Mutations in a nanobody modelled against RbfA

Target, the 30S ribosome-binding factor RbfA from Actinomycetota: MASSRMRRVDEAIREVAADTITKQIKDPRVGFVTVTDVQTTPDLSSARVHVSIFAAPSGPDECLEALNSAHGVVQRELARQLRMKRTPTVEFVIDTTPATAARLEEILEQVDLLDEADPE

Starting nanobody (VHH): QVQLVESGGGSVQAGGSLRLSCAASGYTSSIQRMGWFRQAPGKEREGVAALVVDTGSAYYADSVKGRFTVSLDNAKNTVYLQMNSLKPEDTALYYCAAQLVVRVGGSPKQAVIYWGQGTQVTVSA

Predicted starting complex, target first:
Amino acid sequence: MASSRMRRVDEAIREVAADTITKQIKDPRVGFVTVTDVQTTPDLSSARVHVSIFAAPSGPDECLEALNSAHGVVQRELARQLRMKRTPTVEFVIDTTPATAARLEEILEQVDLLDEADPE
Amino acid sequence: QVQLVESGGGSVQAGGSLRLSCAASGYTSSIQRMGWFRQAPGKEREGVAALVVDTGSAYYADSVKGRFTVSLDNAKNTVYLQMNSLKPEDTALYYCAAQLVVRVGGSPKQAVIYWGQGTQVTVSA
Repeated sequence: MASSRMRRVDEAIREVAADTITKQIKDPRVGFVTVTDVQTTPDLSSARVHVSIFAAPSGPDECLEALNSAHGVVQRELARQLRMKRTPTVEFVIDTTPATAARLEEILEQVDLLDEADPE
Repeated sequence: QVQLVESGGGSVQAGGSLRLSCAASGYTSSIQRMGWFRQAPGKEREGVAALVVDTGSAYYADSVKGRFTVSLDNAKNTVYLQMNSLKPEDTALYYCAAQLVVRVGGSPKQAVIYWGQGTQVTVSA
């Protein structure tokens, strides 16, 4: 029961955060990121927003700094777009799992022919 | 669909300049960010420069600050990377990337990244 409701909350937050980060955060240090997961506490006090960095020219530390400095933009959009009894406070977490890194490598291998050109 | 086509790569001696171009086409949503990445043989791919299309604001990797400039020509839907004072360490395959937010019907919005095929830059000592 709570997990079903919380999944809907997490999905709503994920959509708003992804759209806001991409469209409204103008700091170029953010680069190319996506929201991979959201974990909201049942009392709606906080939400952990996991971000995966596909491409950030300044690296992940500068990307996280940029996201944190724009925290208020994300927080305001959550309050505006989600009609919840309480708007969770967002915390950004870099998703550094091997699957995320392997996924980016797979995409590049499919487009970048460097690995395929060597044996031919 | 969305296509990114890079051009302007080539060989140049150290201290020289090159200008890369990336023409974007086939998009139906506004492009939010464009950027340049590079990968040298045996090394990890790294970000070089990124640009926020709306504001024109740009950010650069420390290794290229002051030497590289990213810019956008909205009339031609083309992003450029001007590379000056090139060093042998800049030798790499350079990729253009663009990020859009896409929604199909009632589906959740997603930030999608499109990549070009890459253009080779070789800098001789």

The site on the target comprised a helical stretch from E11 to K23, the segment I25 to G31, strands bearing F32 and F54, a loop containing P57, and the C-terminal helix and acidic tail. Both chains were numbered sequentially, without an antibody numbering scheme. All structures and binding outcomes were computed by a prediction model, not measured. Each mutant was built on, and compared with, the best design so far, called the incumbent. Mutations always refer to the nanobody.

The first mutant combined S57K in CDR2, where serine lay against target P28, with V101Y in CDR3, where valine met target T22 and K23. Predicted affinity fell sharply. No reliable binding arrangement emerged, although both replacements were larger and may have crowded the interface.

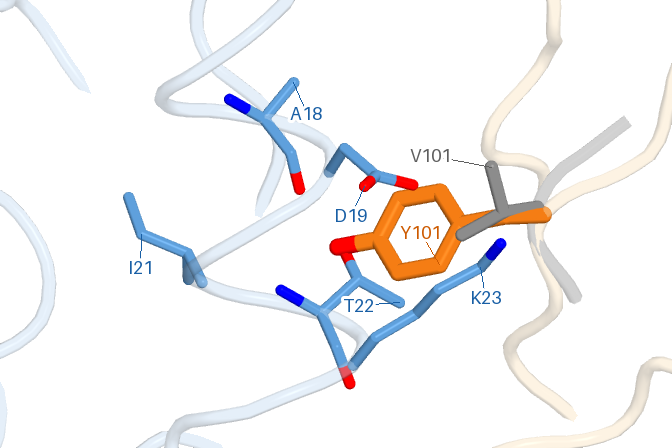
V101Y overlaid on the earlier pose near target T22 and K23, with the old side chain gray, the new one orange and target residues blue. Here and below, any dashes link polar atoms that lie close in one sampled model; the discussion ignores those that don't recur across predictions.

G35L altered a CDR1 glycine that grazed target F32, and D54E lengthened a CDR2 aspartate that formed a salt bridge with target K26. This mutant came out far behind in the prediction and could not be placed with confidence. Glutamate preserved the charge, so reach or a lack of room for leucine may have mattered.

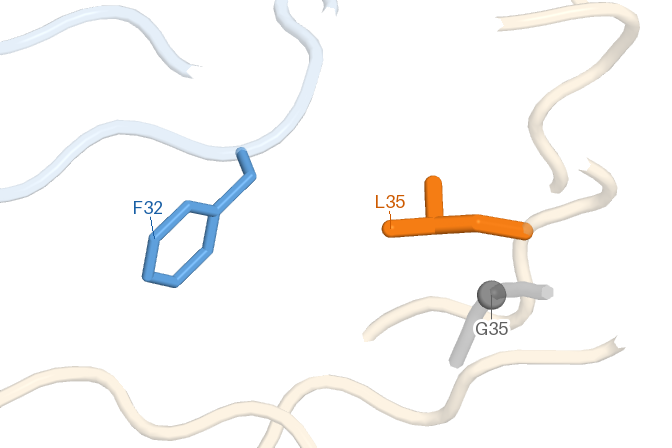
G35L beside target F32.

Next, Q32M replaced a CDR1 glutamine resting on target T22 and K23, and I113L a CDR3 isoleucine against target F32 and F54. Computed binding went down steeply. The pose was uncertain, leaving open whether the lost amide or the altered branching was responsible.

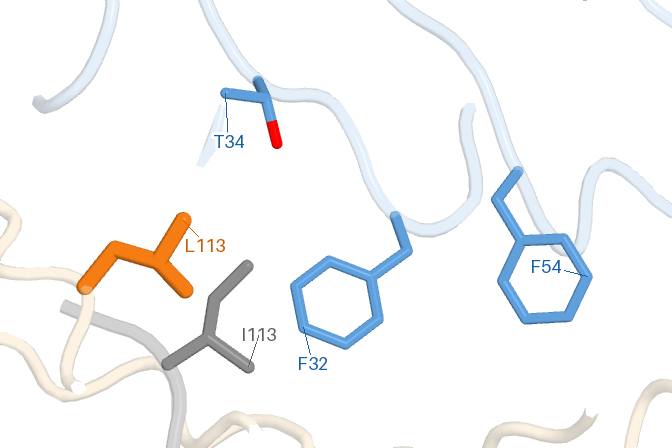
I113L with target F32, T34 and F54.

V52W changed a CDR2 valine in contact with target P28. It was paired with K109Y in CDR3, where lysine touched target E15 and formed a salt bridge with D19, near the like-charged K23. The pair was predicted to weaken binding greatly, and no dependable complex resulted. Tyrosine could not supply the positive charge, and tryptophan may have been too bulky.

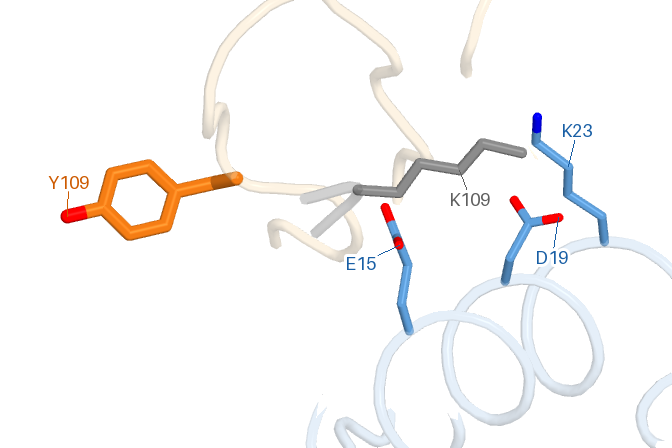
K109Y overlaid on the earlier pose near target E15, D19 and K23.

R33K shortened a CDR1 arginine that hydrogen-bonded to the target backbone at T22, I25 and G31 and lay against F32. Alongside it, A111F enlarged a CDR3 alanine that brushed target T22, V33 and T34. Predicted affinity dropped heavily, and the model settled on no trustworthy pose. Lysine lacks the broad guanidinium group that can bridge several carbonyls, though the added ring could equally have interfered.

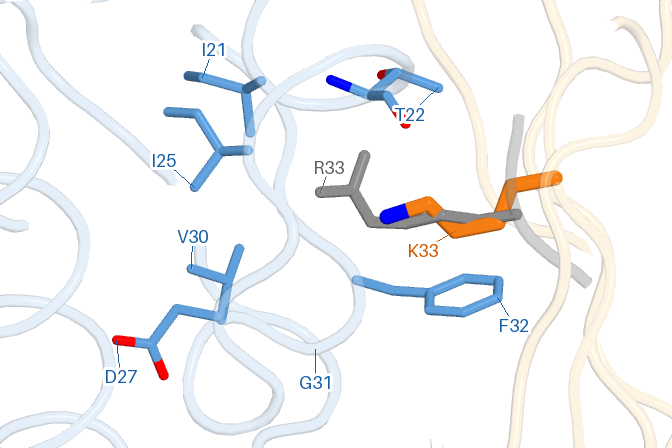
R33K with target T22, I25, G31 and F32.

V101L and K109S revisited the valine at target T22 and K23 and the lysine paired with target D19. The mutant came out behind in the prediction, though by less than the preceding ones. Its placement was again doubtful; loss of the salt bridge was one plausible cause.

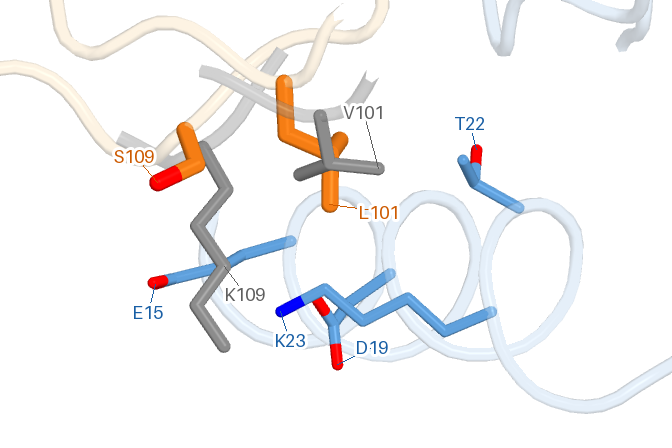
V101L and K109S near target E15, D19, T22 and K23.

Y59W, at a CDR2 tyrosine spanning target P28, R29 and S58, was combined with V101Y, at the valine beside target T22 and K23. These mutations were expected to reduce affinity severely. With no credible pose to inspect, crowding by either larger ring remained a conjecture.

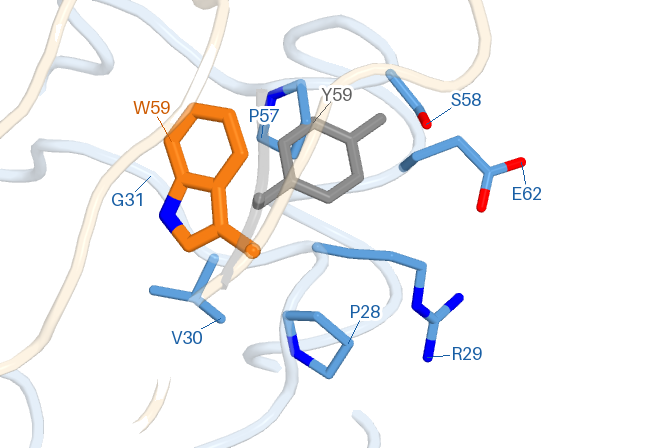
Y59W with target P28, R29, P57 and S58.

D54E, at the salt bridge to target K26, was then joined by V101H, facing target T22 and K23. Computed binding went far down, and the binding mode was unresolved. Every larger residue tried at 101 had accompanied a loss, suggesting limited space, but none was tested alone.

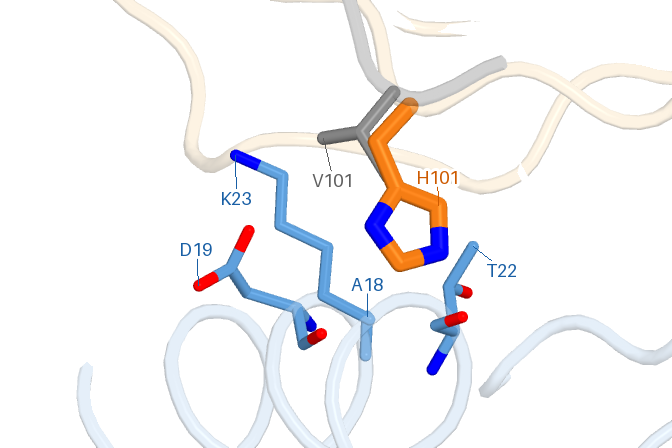
V101H overlaid on the earlier pose near target D19, T22 and K23.

A58V changed a CDR2 alanine that skimmed target P28, and V104L a CDR3 valine with no consistent target contact. This mutant came out ahead in the prediction and became the incumbent. V58 still only skimmed P28, whereas L104 reached target V111. Nanobody R33 gained contact with target V30 but lost its hydrogen bond to T22. Leucine's reach to a hydrophobic part of the C-terminal helix offered a likely explanation, although the two mutations were not separated.

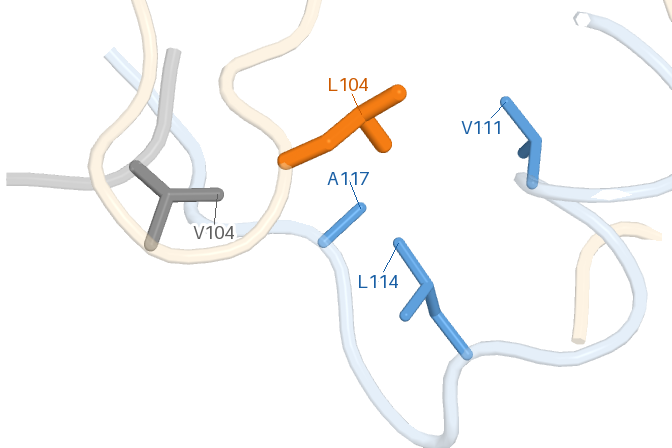
V104L near target V111, L114 and A117, with the old nanobody overlaid on the new pose.

V58I enlarged the new valine at the edge of target P28, while Y59W replaced the tyrosine covering target P28, R29, P57 and S58. Predicted affinity fell. The pose shifted, I58 made no lasting contact, and W59 retained only P57. Nanobody R33, A50 and V52 lost contact with target V30, P57 and K26, respectively. The added bulk apparently displaced CDR2.

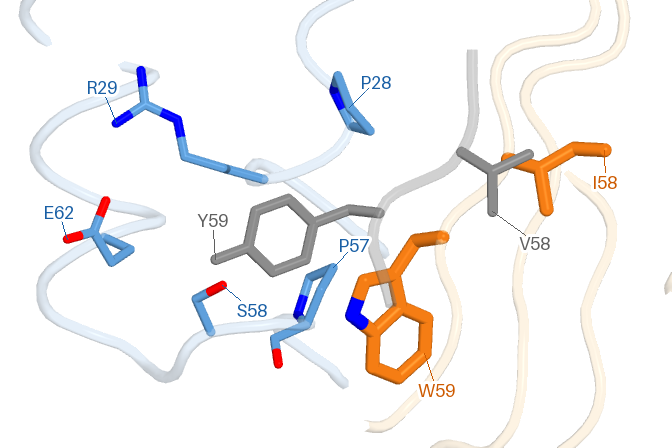
Y59W and V58I near target P28, R29, P57 and S58.

D54G removed the carboxylate paired with target K26, and L104W replaced the leucine on target V111. Together they were predicted to weaken binding drastically. No firm pose was obtained; the missing salt bridge, a looser CDR2 or an oversized indole could each have contributed.

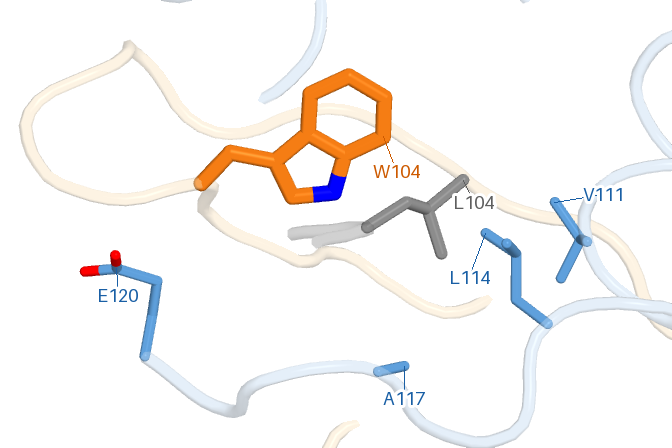
L104W overlaid on the earlier pose near target V111, L114, A117 and E120.

K109D reversed the charge facing target E15 and D19, and I113V trimmed the isoleucine on target F32 and F54. The prediction put this mutant far behind, without a convincing arrangement. Aspartate would probably be repelled by the acidic pair, and valine would cover less of the aromatic surface. All replacements of K109 had removed its positive charge and accompanied losses, always with a second mutation present.

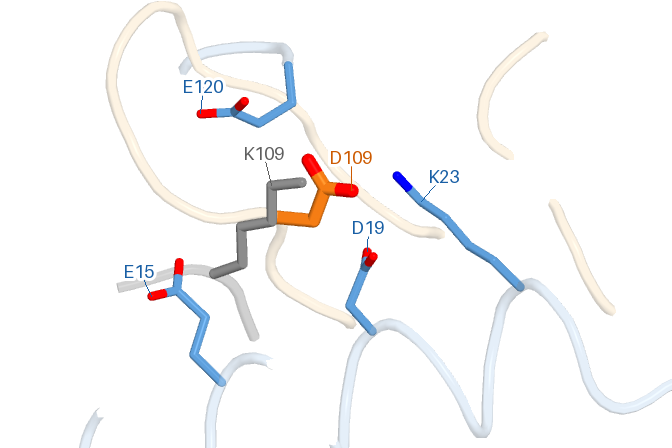
K109D overlaid on the earlier pose near target E15, D19, K23 and E120.

Within CDR3, G105Q replaced a glycine without stable target contact, and Q110Y a glutamine lightly touching target R14 and I107. The pair was expected to enhance affinity and was carried forward with A58V and V104L. Y110 lay against target R14, Q105 remained unengaged, and nanobody L104 gained contact with the target's Q110. An aromatic face suits an arginine side chain, which may explain the gain, but an effect of Q105 on loop shape could not be excluded.

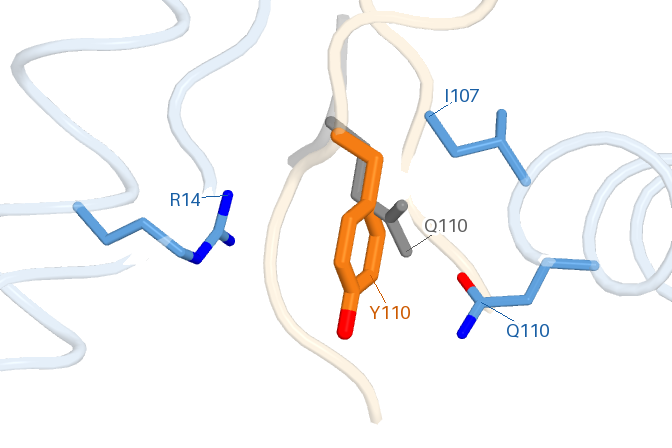
Nanobody Q110Y with target R14, I107 and Q110.

R33M replaced the arginine that now hydrogen-bonded to the backbone of target I25 and touched V30 and F32. Q99D replaced a CDR3 glutamine that contacted target T22 and F32 and hydrogen-bonded to the V33 backbone. Computed binding went down by a wide margin. The nanobody adopted a different pose, with M33 on target F32 and F54 and D99 on F54. Methionine could not reproduce arginine's hydrogen bonding, and a carboxylate was probably ill suited to this aromatic patch.

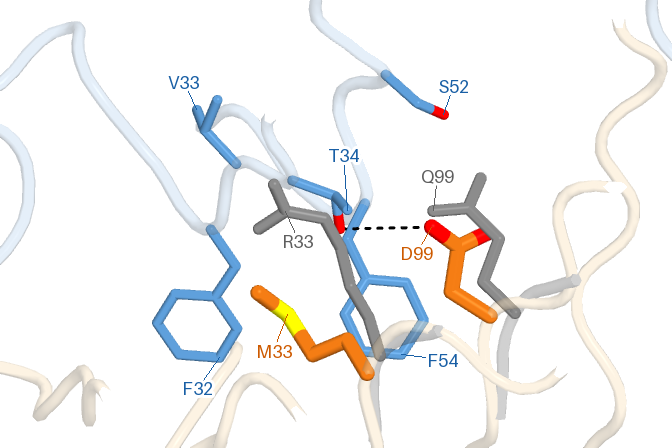
R33M and Q99D near target F32, V33 and F54, with the old nanobody overlaid on the new pose.

Q99L changed the same glutamine at target T22, F32 and V33, while P108S replaced a CDR3 proline resting on target E11 and E15. Predicted affinity rose, and this mutant became the incumbent. L99 gave up the V33 hydrogen bond but kept T22 and F32 and added F54; S108 only grazed target E11, R14 and E15. Nanobody R33 gained a hydrogen bond to the target D27 backbone, the A111 backbone gained one to target T34, and D54 added contact with target K26, while A61 lost target P57. Given the result with aspartate, position 99 appeared to prefer a nonpolar side chain, though serine may also have helped by relaxing the loop.

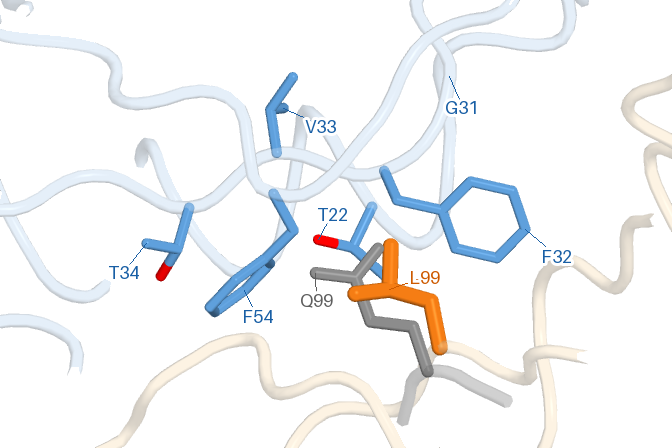
Q99L with target T22, F32, V33 and F54.

Y27K replaced a CDR1 tyrosine lying on target E116 and P119, and L104I altered the leucine against target Q110, V111 and L114. Predicted affinity was essentially unchanged, so the incumbent was retained. K27 only brushed target A117, I104 kept V111 and L114, and nanobody R103 gained a salt bridge with target E15. Small losses and gains may have cancelled.

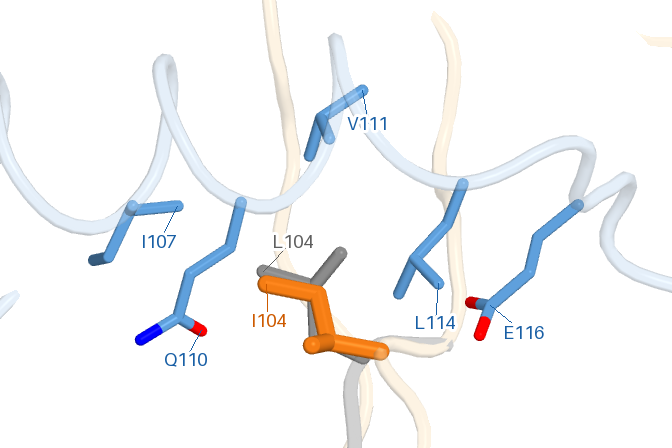
L104I with target Q110, V111 and L114.

The best design carried A58V, Q99L, V104L, G105Q, P108S and Q110Y. It came out far ahead of the starting nanobody in the prediction, with a confidently modelled interface.

Final nanobody: QVQLVESGGGSVQAGGSLRLSCAASGYTSSIQRMGWFRQAPGKEREGVAALVVDTGSVYYADSVKGRFTVSLDNAKNTVYLQMNSLKPEDTALYYCAALLVVRLQGSSKYAVIYWGQGTQVTVSA

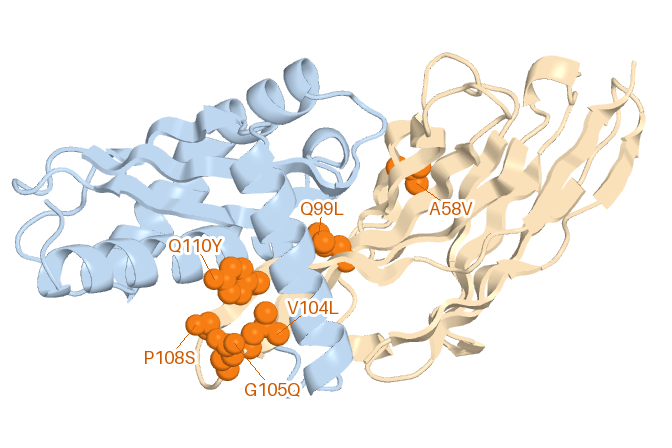
The final complex, with the target pale blue, the nanobody pale orange and side chains that differ from the start shown as orange spheres.

Overall, the predictions favored a conserved polar core with added hydrophobic coverage from CDR3. The polar core comprised nanobody R33 bonding to the target backbone at I25, D27 and G31, D54 opposite target K26, and K109 opposite target E15 and D19. Target F32 and F54 were best served by aliphatic L99 and I113, together with framework F37 on F32. The target's C-terminal helix suited leucine or isoleucine at 104, against V111 and L114, and target R14 suited tyrosine at 110. Nanobody Y59 covered target P28 and P57, while nanobody Y27 and R103 engaged the acidic tail.

The predictions disfavored replacing R33, D54 or K109, even conservatively where that was tried, as well as changing I113, placing an acid at 99, enlarging V101, or introducing tryptophan at 52, 59 or 104. Because every mutant carried two mutations, these preferences for individual positions remained inferences.